Biochemist: The target is a TonB C-terminal domain-containing protein from Betaproteobacteria: MPPLVMPEAEPPRPAVRQPPPVVAKASPAGRPRSWQEEVRRQFGQQQQRGEFYPAEAIARGLQGEVVVLLMLGTDGSVAAARVEQGSGHRLLDDAALNAVRALRSLPADAPRETLLPVRFRLD

The starting minibinder is: NVSLRYLSEKEREKYYRNMKKRLDELYEELAKGIPSEKEREELYEEMVEDMEENMNRYIIEVKQ

Predicted structure:
Amino acid sequence: MPPLVMPEAEPPRPAVRQPPPVVAKASPAGRPRSWQEEVRRQFGQQQQRGEFYPAEAIARGLQGEVVVLLMLGTDGSVAAARVEQGSGHRLLDDAALNAVRALRSLPADAPRETLLPVRFRLD
Amino acid sequence: NVSLRYLSEKEREKYYRNMKKRLDELYEELAKGIPSEKEREELYEEMVEDMEENMNRYIIEVKQ
Repeated sequence: MPPLVMPEAEPPRPAVRQPPPVVAKASPAGRPRSWQEEVRRQFGQQQQRGEFYPAEAIARGLQGEVVVLLMLGTDGSVAAARVEQGSGHRLLDDAALNAVRALRSLPADAPRETLLPVRFRLD
Repeated sequence: NVSLRYLSEKEREKYYRNMKKRLDELYEELAKGIPSEKEREELYEEMVEDMEENMNRYIIEVKQ
């Protein structure tokens, strides 16, 4: 009993959005990639210098998540960056964007274009 | 303090959709300079493969 065998519109193969993100939920909860650890490290250095989480944002109790579109050059530098989805607070959006633009020498496993979510939290 | 946090399923689906949208936009721009349909298809397949291979599974969390 053949199911609907899907002539040309065999949607199963591009099963609607080919939900790699859904499959990825079940796939490797592996360790962060090398480039992600380097980004964390550089952001950490920026934060240690007081250059990441803006002091004004801390004082105002602002929290939120910014999604930055990051595009890298072949030398691991940031060729372009922009806010893809803002936090609702320009102060945080600008902070995330500035921090991303200050990244340098990212490892070769870094993708040429990726979304980088940055979440600002206060304890 | 800056750390990496594992993405929830809902967050991952949202980010995948946004990344794919940007990839499609970039492809359309790059494809304009490629007259061969075969080369355009090869470029797109390569771009999708790269995106899926390098999709971010963690987010940066900045805690004060």

Every structure and binding outcome here is predicted, and nothing has been measured.

What do the binder mutations Arg5Glu, Lys20Arg and Glu61Gln do together?

Structural biologist: Predicted affinity is about the same, so the starting sequence remains the working design. Glu5 removes a positive charge near target Arg119 but makes no lasting contact, and Arg20 only grazes target Val16. Gln61 still lies against target Arg119 and Arg121 but loses the salt bridge to the latter. Relieved repulsion may offset lost attraction.

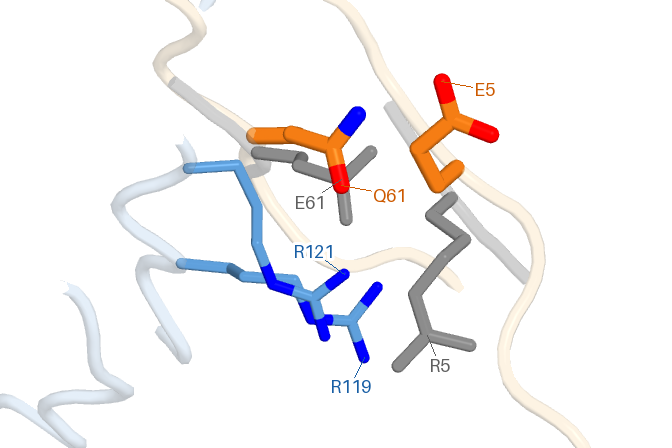
Glu61Gln and Arg5Glu are shown with target Arg119 and Arg121, with old side chains gray, new ones orange and target residues blue. Each close-up shows one of several predicted models, with close polar atoms joined by dashes; the text goes by what most predictions agree on, which may be fewer bonds.

Biochemist: What about Ser3Gly, Asn56Lys and Ile59Lys?

Structural biologist: That mutant is strongly disfavored by the calculation and has no reliable pose. In the working design, Ser3 brushes target Arg40, Asn56 hydrogen-bonds to target Gln36, and Ile59 rests on target Pro117 and Arg119. Lysine beside that arginine could be repelled, and glycine could loosen the binder's first strand, but the effects cannot be separated.

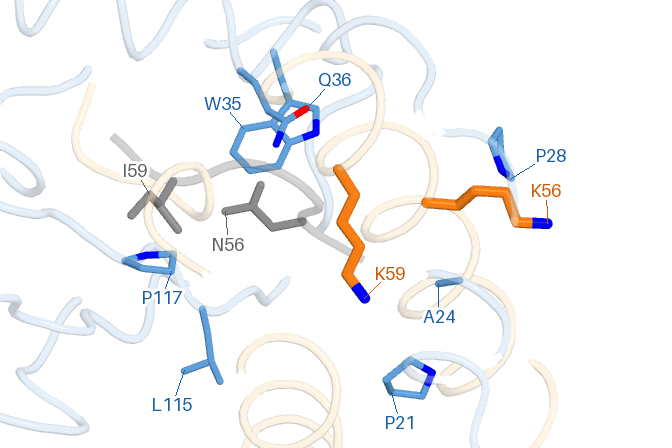
Asn56Lys and Ile59Lys are laid onto the working design's pose near target Trp35, Gln36, Leu115 and Pro117.

Biochemist: And Val2Tyr, Tyr16Val and Ile60Val?

Structural biologist: Predicted affinity is far lower, with no dependable placement of the binder. All three original residues touch the target: Val2 at Arg40, Phe43, Gly44 and Gln47; Tyr16 at Pro20; and Ile60 at Val39, Arg40, Phe43, Leu116 and Val118. Enlarging one side chain while shrinking two may spoil the fit.

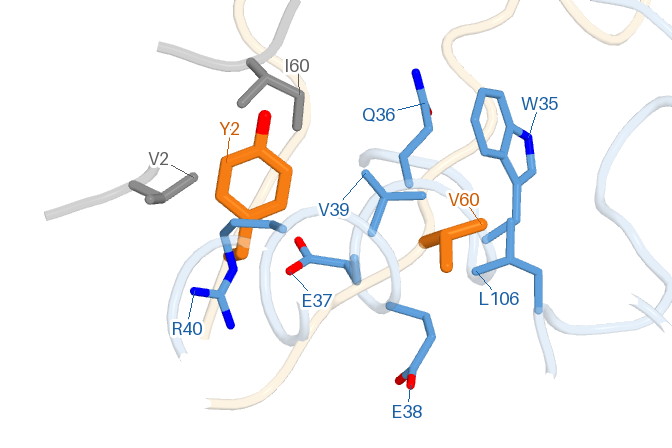
Ile60Val and Val2Tyr are overlaid on the working design's pose beside target Gln36, Val39 and Arg40.

Biochemist: How does Tyr27Phe fare?

Structural biologist: It is predicted to be harmless, but brings no gain and is not kept. Neither ring, on the binder's first helix, holds a contact with the target. The pose shifts, with binder Tyr15 trading packing on target Pro117 for a hydrogen bond to target Arg119.

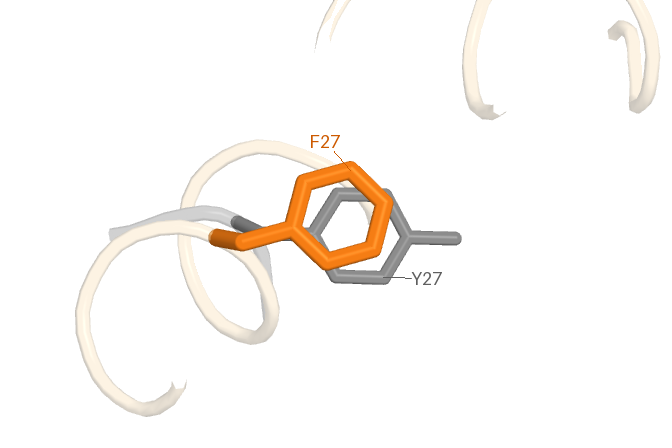
Tyr27Phe is shown with the old binder laid onto the new pose and no target residue close enough to draw.

Biochemist: What is the effect of Val62Asp?

Structural biologist: It is predicted to destabilize the complex severely, leaving the pose uncertain. Val62, on the binder's second strand, sits against target Phe52 and Tyr53 while its backbone pairs with target Arg119 and Arg121. Burying a carboxylate against those rings is probably costly.

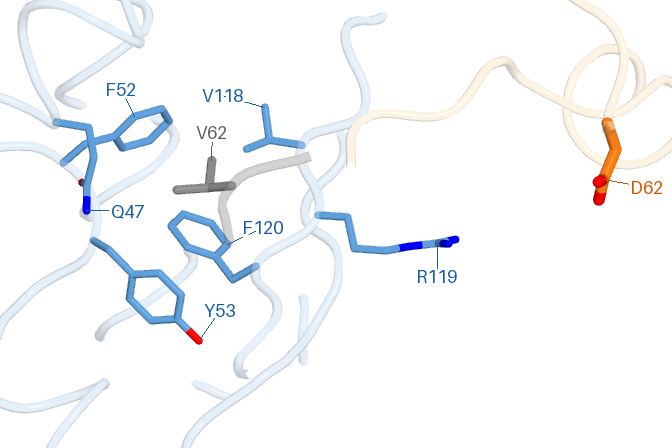
Val62Asp is laid onto the working design's pose beside target Phe52, Tyr53 and Phe120.

Biochemist: What does Glu52His do?

Structural biologist: Predicted affinity hardly changes, so Glu52 stays. On the binder's second helix it leans against target Pro20, whereas histidine has no regular partner in a shifted pose. That contact appears dispensable.

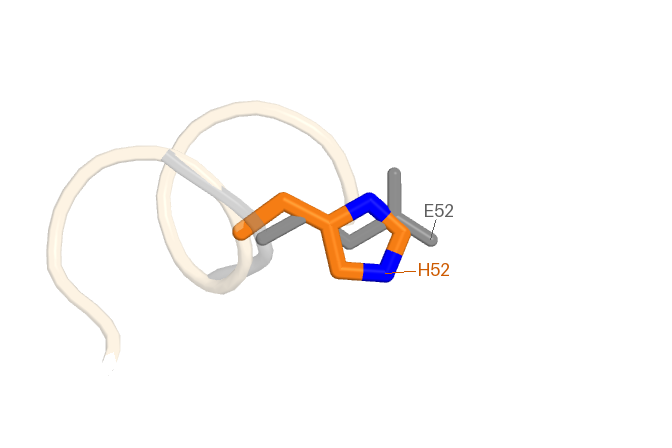
Glu52His is shown with the old binder superposed on the new pose and no target residue within drawing range.

Biochemist: Suppose Arg12Tyr, Leu26Lys and Tyr27Phe come together?

Structural biologist: Predicted affinity is far higher, and this mutant becomes the working design. All three lie on the first helix. Arg12 scarcely reaches target Ala24, but Tyr12 lies against target Pro20 and Val22, a nonpolar surface suited to an aromatic ring. Lys26 forms a salt bridge with target Glu113, where leucine had no partner. Phe27 still makes no persistent contact.

The pose also shifts, bringing binder Asn18 against target Glu84 and Leu115 and separating binder Glu61 from target Arg119 and Arg121. Since Tyr27Phe alone is neutral, the other two mutations are the likelier contributors, though neither is isolated.

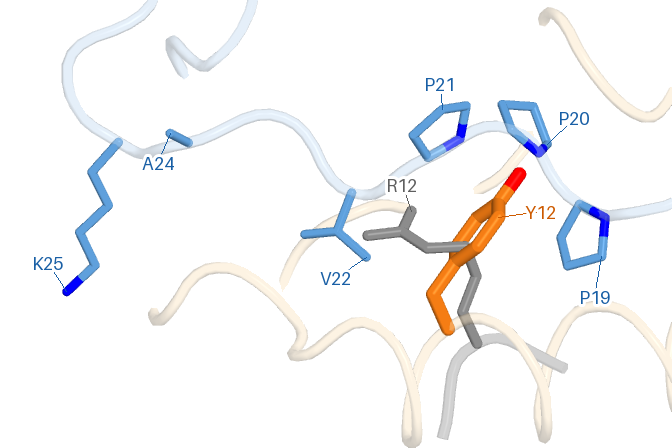
Arg12Tyr is shown beside target Pro20, Val22 and Ala24.

Biochemist: What happens with Val62Trp?

Structural biologist: It is predicted to be harmful and is dropped. Tryptophan keeps valine's backbone pairing and its contact with target Phe52, and adds target Gln47 and Phe120. However, binder Gln64 loses a backbone hydrogen bond to target Asp123, and binder Glu52 its salt bridge to target Arg17. Although other contacts form, the large ring may strain the fit.

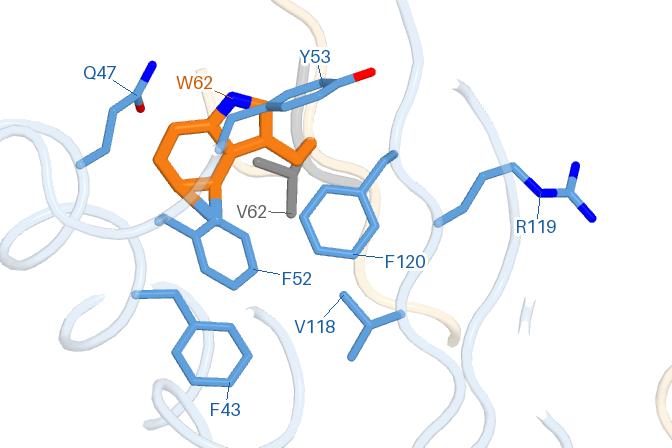
Val62Trp is shown among target Gln47, Phe52, Tyr53 and Phe120.

Biochemist: How about Ile34Met, Arg57Leu and Val62Glu?

Structural biologist: The calculation strongly disfavors them and finds no trustworthy pose. Of the two loop residues, Ile34 has no regular target partner and Arg57 only skims target Pro21 and Gln36. Replacing valine with a charge beside target Phe52 is the likeliest cause, given Val62Asp, but this mutant does not isolate it.

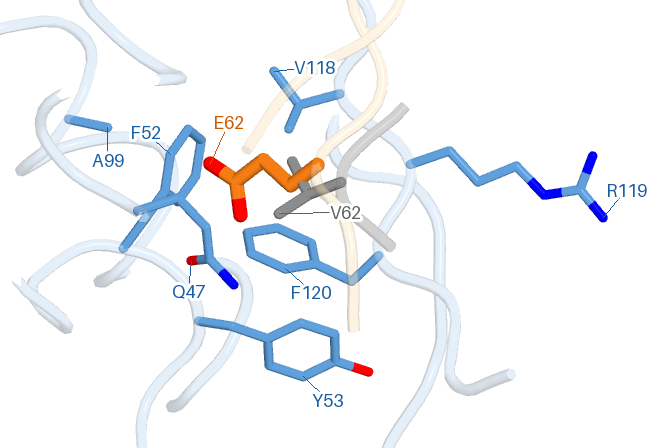
Val62Glu is overlaid on the working design's pose near target Phe52, Tyr53 and Phe120.

Biochemist: And Phe27Leu?

Structural biologist: Predicted affinity is essentially level, and Phe27 stays. Neither side chain consistently touches the target, which may explain the tolerance. Elsewhere, binder Glu61 regains its salt bridge to target Arg121 while binder Lys14 loses one to target Glu65.

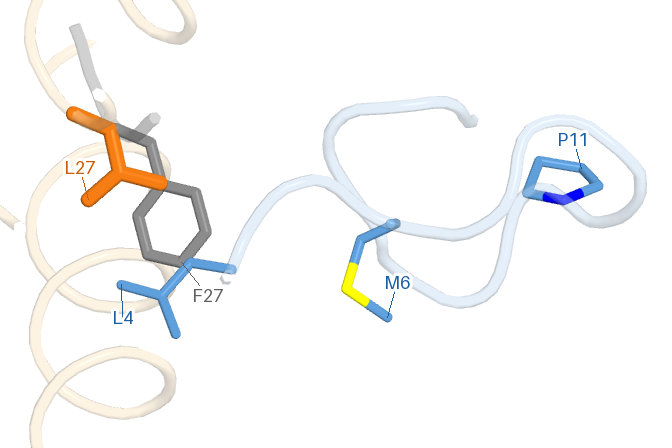
Phe27Leu is shown with target Leu4, Met6 and Pro11.

Biochemist: What does Lys63Arg bring?

Structural biologist: It is neutral in the calculation and is not kept. Lys63, on the second strand, rests against target Asp123. Arginine forms a salt bridge there but also presses against the positively charged target Arg121, so attraction and repulsion may cancel.

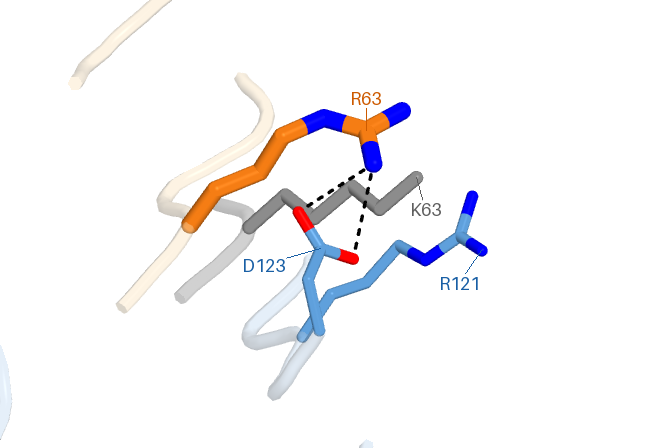
Lys63Arg is shown with target Arg121 and Asp123.

Biochemist: How does Val62Leu compare?

Structural biologist: Leucine is predicted to be harmless, though no improvement, so valine remains. It preserves the backbone pairing and extends the packing from target Phe52 to Tyr53 and Phe120, while binder Ile60 loses touch with target Arg40. The site seems to accept a modestly larger aliphatic group.

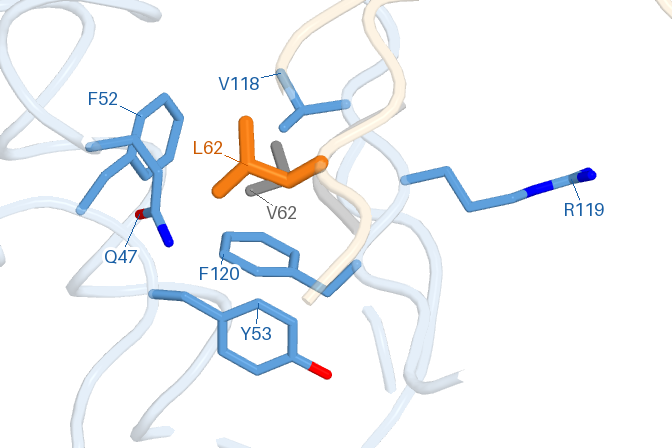
Val62Leu is shown beside target Phe52, Tyr53 and Phe120.

Biochemist: What about Leu7Lys?

Structural biologist: Predicted affinity is far lower, and no convincing pose emerges. Leu7, in the loop before the first helix, only grazes target Val22, so its contacts do not explain the loss. It may support the binder's own fold.

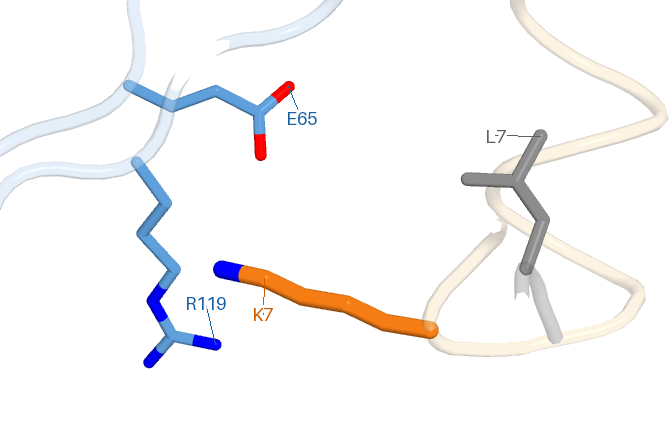
Leu7Lys is laid onto the working design's pose with target Glu65 and Arg119.

Biochemist: And Val2Gln?

Structural biologist: That is predicted to be very harmful, with the binder no longer reliably placed. Val2, on the first strand, fits against Arg40, Phe43, Gly44 and Gln47 of a target helix. A longer, polar side chain probably suits this close packing poorly.

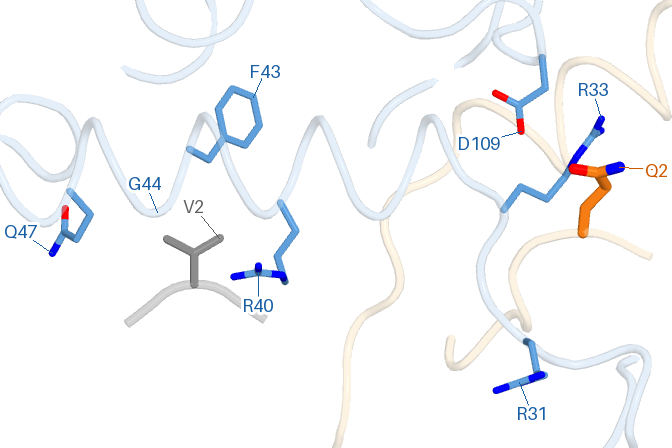
Val2Gln is overlaid on the working design's pose near target Arg40, Phe43, Gly44 and Gln47.

Biochemist: What do Val2Glu, Val48Met and Ile59Lys do?

Structural biologist: They are predicted to destabilize the complex greatly, and the pose is unresolved. Glutamate puts a charge at Val2's site on the target helix, methionine replaces a valine touching target Arg17, and lysine replaces an isoleucine lying on target Glu65, Pro117 and Arg119. Val2Gln makes position 2 a suspect, but Ile59Lys also appears in an earlier disfavored mutant.

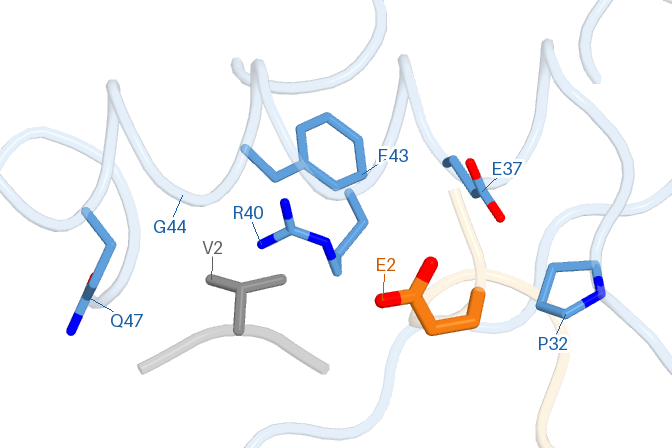
Val2Glu is laid onto the working design's pose beside target Arg40, Phe43, Gly44 and Gln47.

Biochemist: How does Asn18Leu fare?

Structural biologist: It is predicted to be helpful and joins the working design. Asn18, on the first helix, hydrogen-bonds to target Glu84 and touches target Leu115. Leucine keeps only the Leu115 contact. A nonpolar partner for that leucine is plausibly worth more than a hydrogen bond for which water competes.

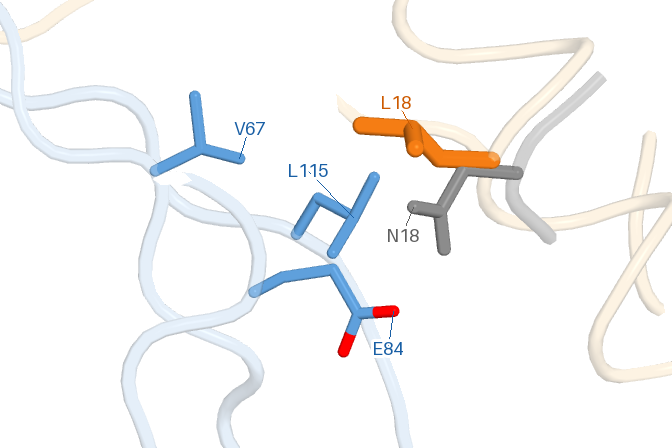
Asn18Leu is shown with target Val67, Glu84 and Leu115.

Biochemist: What happens with Gln64Phe?

Structural biologist: Predicted affinity is about the same, so the terminal glutamine stays. Both residues lie against target Tyr53 and Ile58. Phenylalanine gives up a hydrogen bond to target Gln47 and contact with Leu122, but gains a backbone hydrogen bond to target Asp123, apparently an even trade.

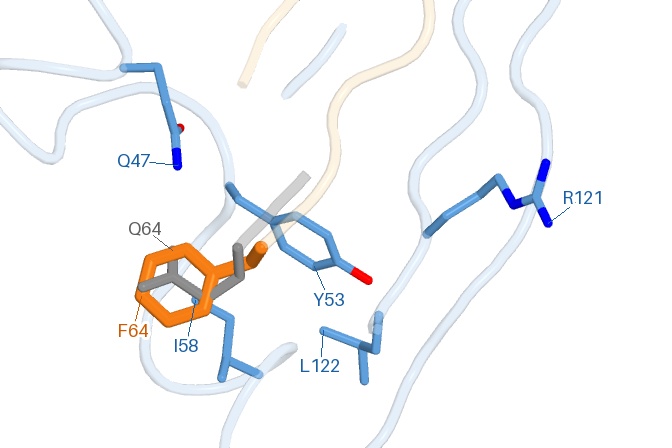
Gln64Phe is shown among target Gln47, Tyr53, Ile58 and Leu122.

Biochemist: How about Lys26Asn, Asn54Met and Ile60Val?

Structural biologist: Predicted affinity is lower, and none is kept. In a shifted pose, Asn26 lacks the salt bridge to target Glu113. Met54 moves from target Pro111 to Glu113 and adds a backbone hydrogen bond to target Leu115. Val60 retains its backbone pairing and touches target Phe43, but no longer reaches Val39, Leu116 or Val118. The lost packing and salt bridge could both contribute.

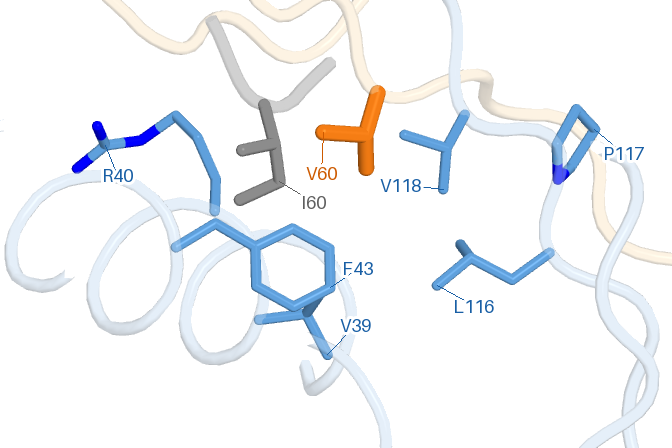
Ile60Val is shown among target Val39, Phe43, Leu116 and Val118.

Biochemist: And Val62Trp, now with Leu18 in place?

Structural biologist: It is again disfavored by the calculation. Valine touches target Phe52 and Tyr53, whereas tryptophan touches target Gln47, Phe52 and Phe120, and binder Gln64 loses its hydrogen bond to that Gln47. Crowding is again a plausible reason.

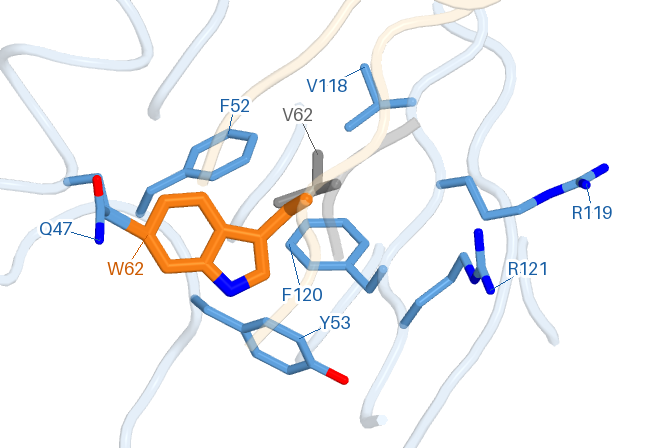
Val62Trp is shown with target Gln47, Phe52, Tyr53 and Phe120.

Biochemist: Which design is best overall?

Structural biologist: The one carrying Arg12Tyr, Asn18Leu, Leu26Lys and Tyr27Phe, whose predicted affinity is far higher than the starting design's: NVSLRYLSEKEYEKYYRLMKKRLDEKFEELAKGIPSEKEREELYEEMVEDMEENMNRYIIEVKQ

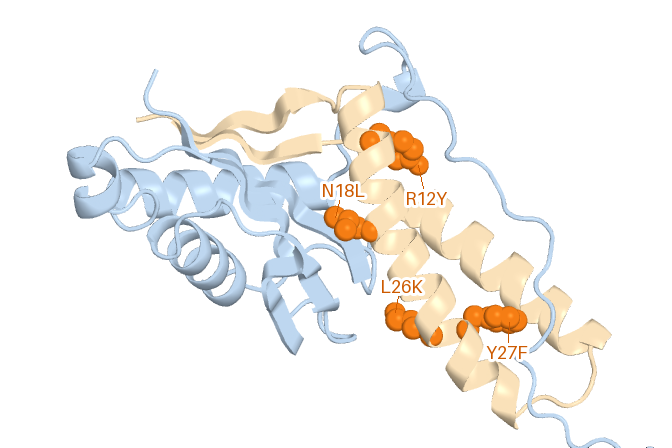
The final complex is shown with the target pale blue, the binder pale orange and the side chains that differ from the start as orange spheres.

Biochemist: What does this target want from a binder?

Structural biologist: The predictions favor a binder strand that pairs with the backbone of target Pro117, Arg119 and Arg121, anchored by well-sized nonpolar side chains. Binder Ile60 fills the space among target Val39, Phe43, Leu116 and Val118. Position 62 takes valine or leucine against target Phe52 and Tyr53, and Val2 fits against the target helix at Phe43 and Gly44.

On the binder's first helix, the predictions favor leucine at 18 against target Leu115 and, as a combination, tyrosine at 12 on target Pro20 with lysine at 26 beside target Glu113. Binder positions 27, 52, 63 and 64 tolerate the substitutions tried.

They disfavor a negative charge or tryptophan at binder position 62, a long polar side chain at 2, and lysine at 7. Ile59Lys and Ile60Val also look risky, though each appears only alongside other mutations.